# Swapping residues in an antibody against a nucleotidyl transferase domain protein

The target is a polymerase nucleotidyl transferase domain-containing protein from the Patescibacteria group: MKLSKKDLQKIIKILKQHEVKSAGLFGSYARGEATKKSDIDFLIEFNNKNTKSLLDIVALKLDLEDNLKKKCDIVTKRGLHFRIRPYVKKDLIKLYD

The starting binder is an antibody Fv: VH: QVQLQQSGPELVKPGASVKMSCKASGYTSEYLVIGWVKQRTGQGLEWIGEILIGYDETYYNEKFKDKATLTADKSSNTAYMQLSSLTSEDSAVYFCARVNLRLGAALDYWGQGTTVTVSS VL: DIELTQSPASLSASVGETVTITCRASGNINKEVAWYQQKQGKSPQLLVYKASKLFDGVPSRFSGSGSGTQYSLKINSLQPEDFGSYYCQHVFTSRLITFGGGTKLEIK

Co-folded model of the target and the binder:
Amino acid sequence: MKLSKKDLQKIIKILKQHEVKSAGLFGSYARGEATKKSDIDFLIEFNNKNTKSLLDIVALKLDLEDNLKKKCDIVTKRGLHFRIRPYVKKDLIKLYD
Amino acid sequence: QVQLQQSGPELVKPGASVKMSCKASGYTSEYLVIGWVKQRTGQGLEWIGEILIGYDETYYNEKFKDKATLTADKSSNTAYMQLSSLTSEDSAVYFCARVNLRLGAALDYWGQGTTVTVSS
Amino acid sequence: DIELTQSPASLSASVGETVTITCRASGNINKEVAWYQQKQGKSPQLLVYKASKLFDGVPSRFSGSGSGTQYSLKINSLQPEDFGSYYCQHVFTSRLITFGGGTKLEIK
């Protein structure tokens, strides 16, 4: 299952509205292995990351989910676990930076 | 339709502490954020801070970070605010409100307020 | 940090009049503005969020507008129940949340 061009345009608009400096896809959607049950996994970096909190991540997650009708997981570069970092880098499809 | 029930009025002495509660019912969201607002008699609204229940993630107005402590109990959907080292400047009505992250963090449901009176 | 200057501080008007309350931000707040009504002895109630979106159940005589640093709440054809205090709020989830100083709307 693959994200449409219209969905990608909508995602980028939402990310920018939430002050996301850079973003990419990873996980099953990035690998072309997504099913109807698959989460959409985003790797992001906020502008002014020192003023952002878990509430900002939750707000972004909810906005994406409401617009895409799919479960979304948001991971920041700072929050990326060291053991999965090489795996994410291998899969990453940049949306913008 | 979320309802927020706050604990009753408090009469306290200077230098003491007080802890008030805000219980949410009618829960419909995975994420419950409770904010706290101070209002002195005849004055405007001041933001104190907020807590994401279940994660104990808190964010404070710098003015209140040494005055207020926000905690929560996920099992009862109850937020708490403790005010320390009370002075007459702390006499006010304290409201809790739900921060609706889908409405740009607007405060869409409010508790009835808890009146704190600090007397000598 | 963003400061909000609300004007006027008080306003007298008659039933049936149209009034406008303004909120000026010290920097661009990108329509992240909410408006609240508070009647004497009661909790505030949300009227408008994201500058112009009317909260459910709020009468259509209330409207919000603005962009950048300047925002307004307009109340058309005032009703007796509209008298009270009004507050604007800057509304970012992770930033300092601030209220304007308030506007007391009194019967003339």

The site is a helical stretch of the target, with greasy L54, L55, V58, A59 and L62 alongside charged D56, K61 and D66. Numbering runs sequentially along each chain. Binder residues are marked VH or VL, and unmarked ones are the target's.

Every structure and binding outcome here comes from computer modelling, not measurement. Each round is compared with the reference, the best design so far.

## Round 1: VH L52G/E57D/L101Y

Q: VH L52 rests on L54 and L55, VH E57 on L54, and VH L101 on V58 and A59. Can these swaps be regarded as beneficial?

A: No, they are predicted to be highly detrimental. No reliable pose emerges. Trimming two contacts while enlarging a third may spoil the fit, but the effects cannot be separated.

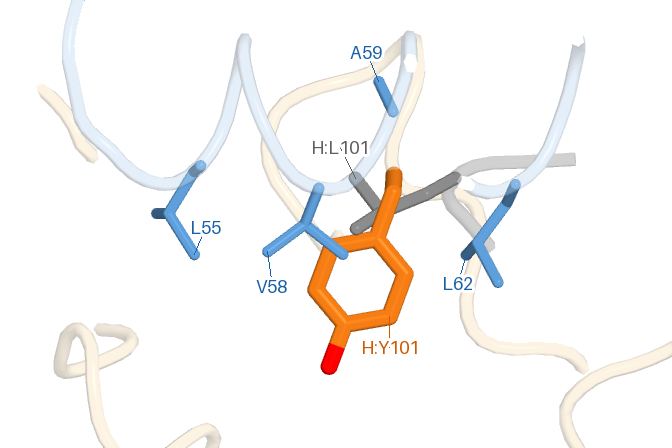
VH L101Y near L55, V58, A59 and L62, with the old side chain gray, the new one orange and the target blue. Throughout, dashed lines are the polar contacts of just the one model drawn; the text follows the consensus of the predictions, so the two can differ.

## Round 2: VH Y31F/L101Y, VL S94H

Q: VH Y31 lies against V58, K61 and L62, VH L101 meets V58 and A59, and VL S94 grazes T51 and S53. Would you keep this variant or drop it?

A: Drop it; predicted binding suffers badly, and the pose is uncertain. Both failures so far share VH L101Y, hinting that a ring fits poorly there.

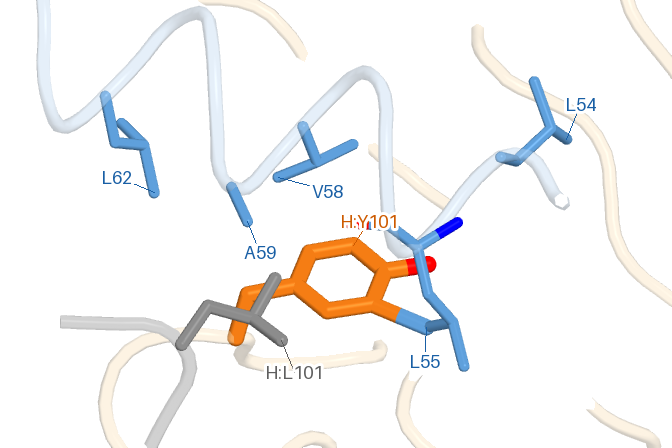
VH L101Y near L54, L55, V58, A59 and L62.

## Round 3: VH L101G/R102S, VL S94V

Q: VH L101 covers V58 and A59, VH R102 touches L62 and salt-bridges D66, and VL S94 brushes T51 and S53. Do these swaps cost us anything?

A: Yes, much of the predicted binding is lost, with no dependable pose. Removing both a hydrophobic anchor and a charge pair from CDR-H3 is a plausible cause.

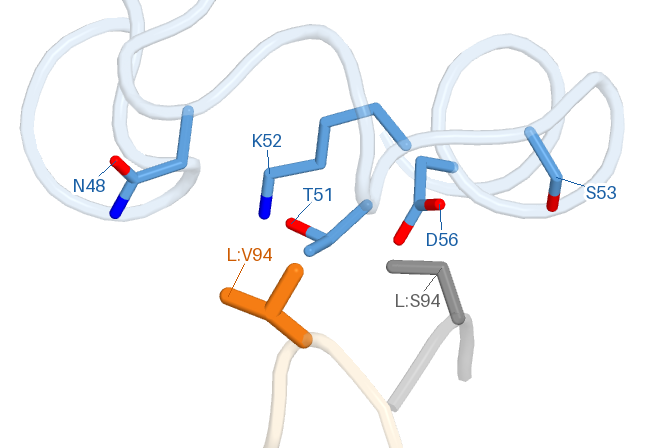
VL S94V, laid onto the earlier pose, near T51, S53 and D56.

## Round 4: VH L52V/L101I, VL T93Y

Q: VH L52 contacts L54 and L55, VH L101 contacts V58 and A59, and VL T93 skims D56. Is the variant a better, worse or equivalent binder?

A: A far worse one, by prediction, and it cannot be placed confidently. Valine and isoleucine are greasy but branch nearer the backbone than leucine, so shape may matter. The new tyrosine could also be responsible.

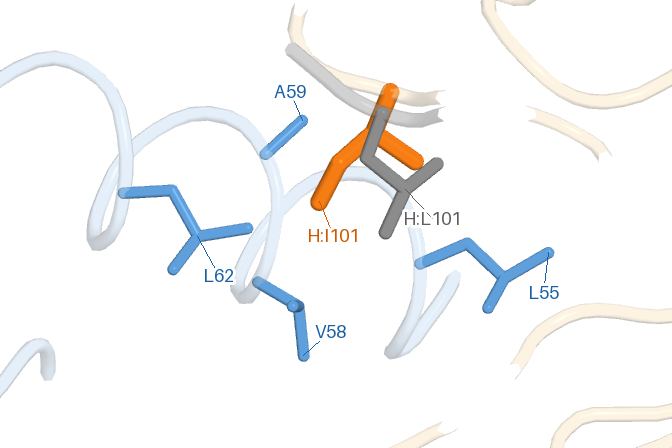
VH L101I, laid onto the earlier pose, near L55, V58, A59 and L62.

## Round 5: VL S94H

Q: VL S94, in CDR-L3, only just reaches T51 and S53. What happens to binding with histidine there?

A: Binding probably improves, and this becomes the reference. The ring settles against T51, apparently offering more surface than serine, and VH R102 adds packing against D66. Round 2's failure therefore likely involves its VH swaps.

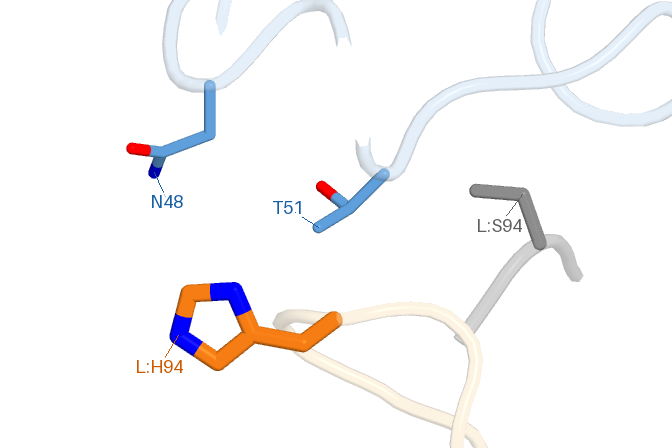
VL S94H near N48 and T51, with the old binder laid onto the new pose.

## Round 6: VL R95S

Q: VL R95 leans on L55. Is it true that serine would leave binding unaffected?

A: No, predicted binding drops. Serine finds no lasting contact. In this setting, arginine's long aliphatic stem seems useful for covering L55.

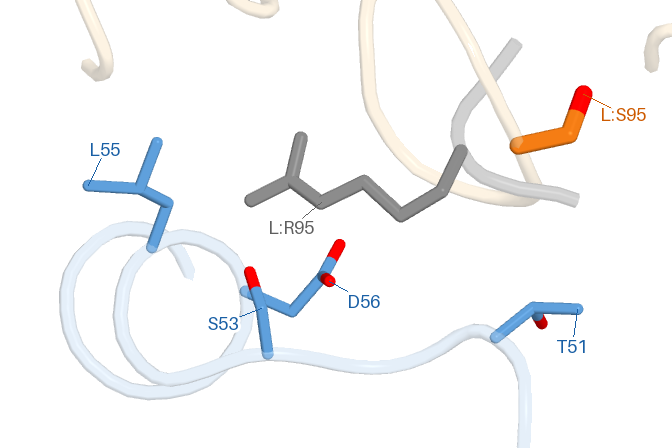
VL R95S near T51, S53, L55 and D56.

## Round 7: VH Y31D/V33A/L101F

Q: VH Y31 covers V58, K61 and L62, VH V33 touches L55, and VH L101 meets L55, V58 and A59. Can these swaps be considered helpful?

A: No, they are computed to be very harmful, leaving no trustworthy pose. A charge beside greasy residues, a smaller contact with L55 and another ring at VH 101 are all suspects.

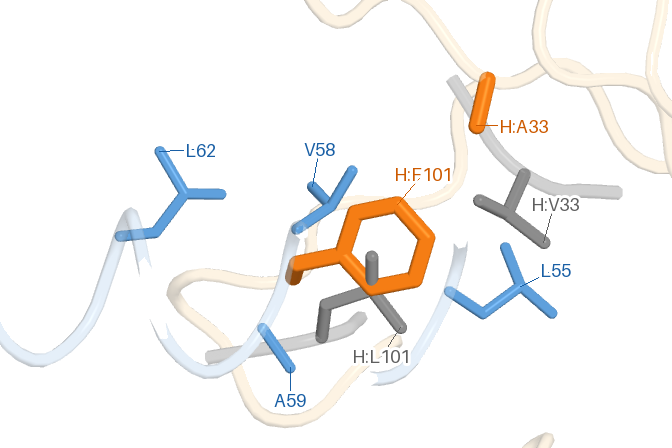
VH L101F and V33A near L55, V58, A59 and L62.

## Round 8: VL R95P

Q: VL R95 still rests on L55. Would you keep a proline variant or drop it?

A: Drop it; modelled binding suffers. Proline merely grazes T51. Like serine, it gives up L55, and it may also constrain the loop.

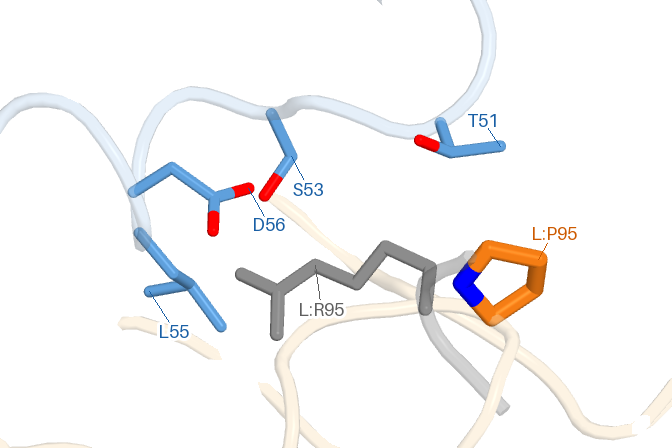
VL R95P near T51, S53, L55 and D56.

## Round 9: VH Y55F

Q: VH Y55, in CDR-H2, sits against L54. Does losing its hydroxyl cost anything?

A: No cost; predicted binding holds. Phenylalanine keeps the L54 contact, suggesting the hydroxyl adds little. Without a gain, the reference keeps tyrosine.

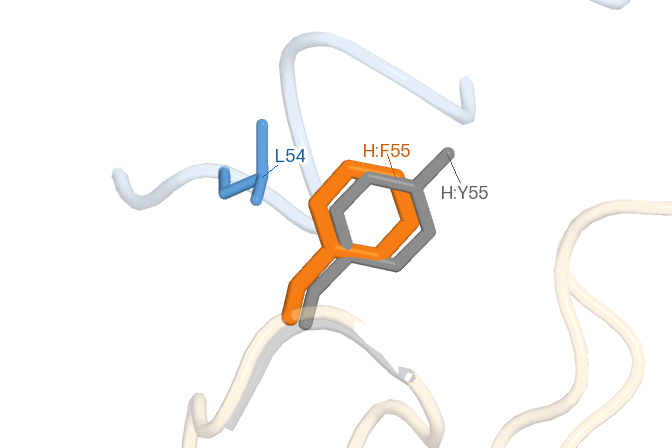
VH Y55F beside L54.

## Round 10: VH V33I/Y55F, VL R95G

Q: VH V33 and VL R95 both touch L55, and VH Y55 touches L54. Is this variant better, worse or equivalent?

A: Far worse in the prediction, with no credible pose. Since VH Y55F is neutral alone, suspicion falls on crowding L55 with isoleucine or uncovering it with glycine.

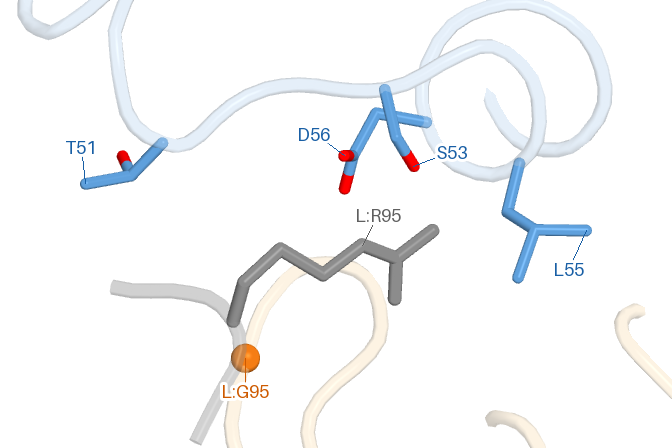
VL R95G near T51, S53, L55 and D56.

## Round 11: VH E57M

Q: VH E57, in CDR-H2, lies against L54. What happens to binding with methionine there?

A: Binding probably deteriorates sharply. Methionine still touches L54 and would seem a natural partner for leucine, so the contacts do not explain the loss.

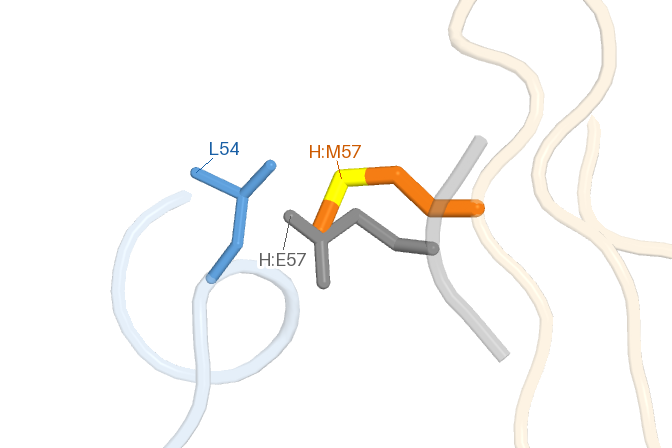
VH E57M beside L54.

## Round 12: VH T28I/E50I/G104R

Q: VH E50 touches L55, while VH T28 and VH G104 make no regular target contact. Would these swaps leave binding unaffected?

A: No, predicted binding rises, and all three enter the reference. Neither isoleucine holds a steady contact, and VH R104 just brushes H18. Removing an acid beside greasy L55 may help, as may the arginine's reach, but neither is tested alone.

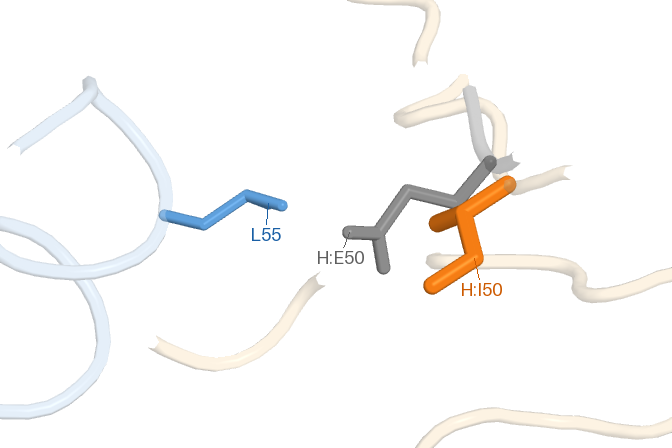
VH E50I beside L55.

## Round 13: VL E32K/R95S/L96R

Q: VL R95 now hydrogen-bonds to the T51 backbone as well as touching L55. VL E32 and VL L96 have no stable target contacts. Can these swaps be regarded as beneficial?

A: Yes, they are predicted to help, and this becomes the reference. VL K32 salt-bridges E19, VL S95 hydrogen-bonds to S53, and VL R96 grazes T51. VH R104 gains a hydrogen bond to the Q17 backbone, VH L101 gains contact with L55 and VL T93 with T51, while VH Y31 loses K61.

VL R95S hurts alone in round 6, so either the changed surroundings suit serine or the other swaps outweigh its cost. The new charge pair is a plausible contributor.

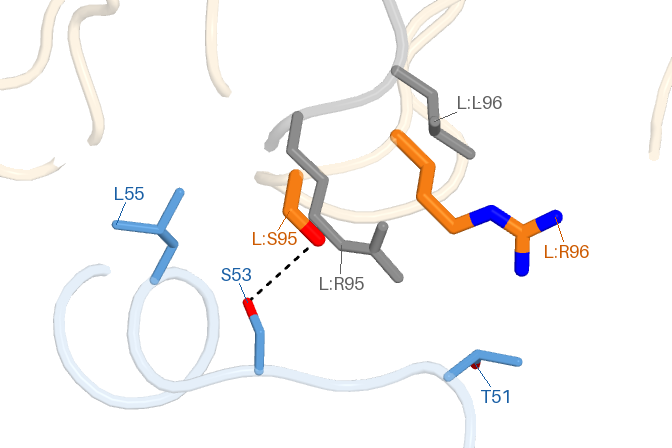
VL R95S and L96R near T51, S53 and L55.

## Round 14: VH L32F/A105S, VL H94S

Q: VL H94 now lies against L55, D56 and A59, with hydrogen bonds to D56, including through its backbone. VH L32 and VH A105 make no steady contact. Keep this variant or drop it?

A: Either way; predicted binding hardly shifts, so the reference stands. Neither new VH residue engages the target. VL S94 loses A59 but keeps L55 and the D56 bonds, which may now matter more than the ring.

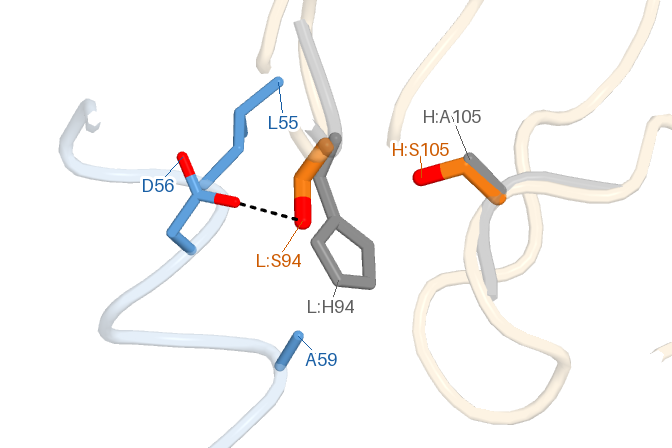
VL H94S and VH A105S, with L55, D56 and A59.

## Round 15: VL H94W

Q: VL H94 contacts L55, D56 and A59. Does tryptophan cost us anything?

A: Yes, predicted binding falls. Tryptophan keeps L55 and a hydrogen bond to D56, but loses A59 and the backbone bond. VH L101 loses L55 and VL S95 its bond to S53, although VH Y31 regains K61 and VH R102 packs against D66. The larger ring likely shifts the interface.

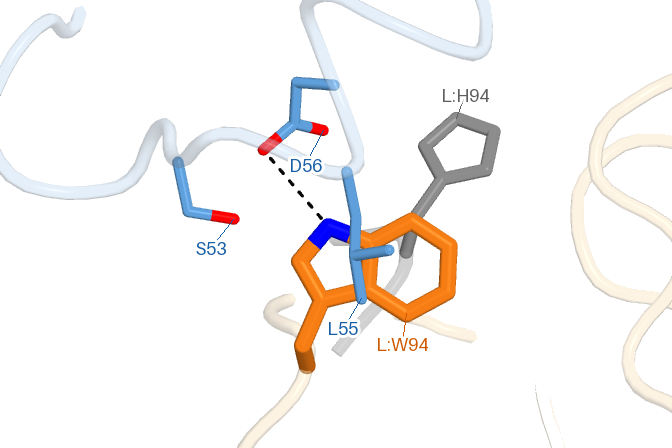
VL H94W near S53, L55 and D56, with the old binder laid onto the new pose.

## Round 16: VL K53N

Q: VL K53, in CDR-L2, has no persistent target contact. Is the asparagine variant better, worse or equivalent?

A: Equivalent, as modelled. Asparagine makes no steady contact either, which probably explains the result. The reference is unchanged.

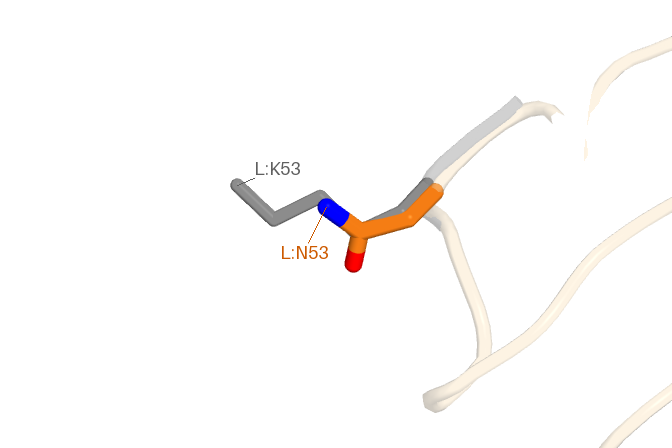
VL K53N, with no target residue close enough to draw.

## The final design

The best design comes from round 13 and carries VH T28I/E50I/G104R and VL E32K/S94H/R95S/L96R. It has a confident modelled interface and is predicted to bind far better than the start.

Its sequence is: VH: QVQLQQSGPELVKPGASVKMSCKASGYISEYLVIGWVKQRTGQGLEWIGIILIGYDETYYNEKFKDKATLTADKSSNTAYMQLSSLTSEDSAVYFCARVNLRLRAALDYWGQGTTVTVSS VL: DIELTQSPASLSASVGETVTITCRASGNINKKVAWYQQKQGKSPQLLVYKASKLFDGVPSRFSGSGSGTQYSLKINSLQPEDFGSYYCQHVFTHSRITFGGGTKLEIK

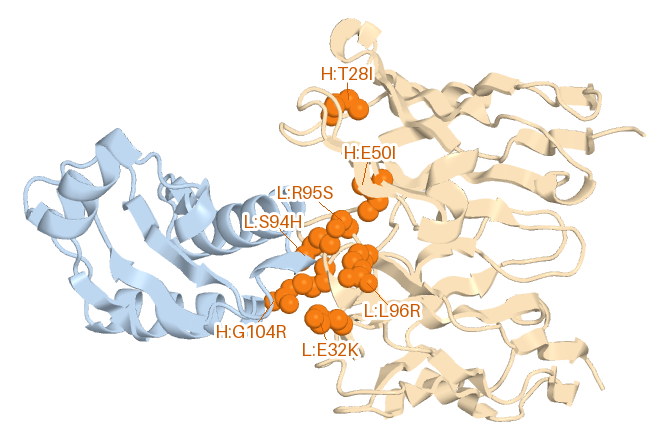
The final complex, with the target pale blue, the binder pale orange and side chains that differ from the start as orange spheres.

## What this target wants

The predictions favor a close-fitting hydrophobic center. VH V33, I50, L52 and Y59 gather around L55 in the final model, VH L52 also meets L54, VH L101 spans L55, V58 and A59, and VH Y31 covers V58 and L62. Every variant replacing VH L101 fares badly, though each carries other swaps too.

Around that center, they favor matched polar partners: VH R102 for D66, VL K32 for E19, and VH R104 for the Q17 backbone. In CDR-L3, histidine or serine at VL 94 can bond to D56, and VL S95 bonds to S53.

They argue against tryptophan at VL 94, methionine in place of VH E57, shortening VL R95 without accompanying changes, and reshaping several central contacts at once.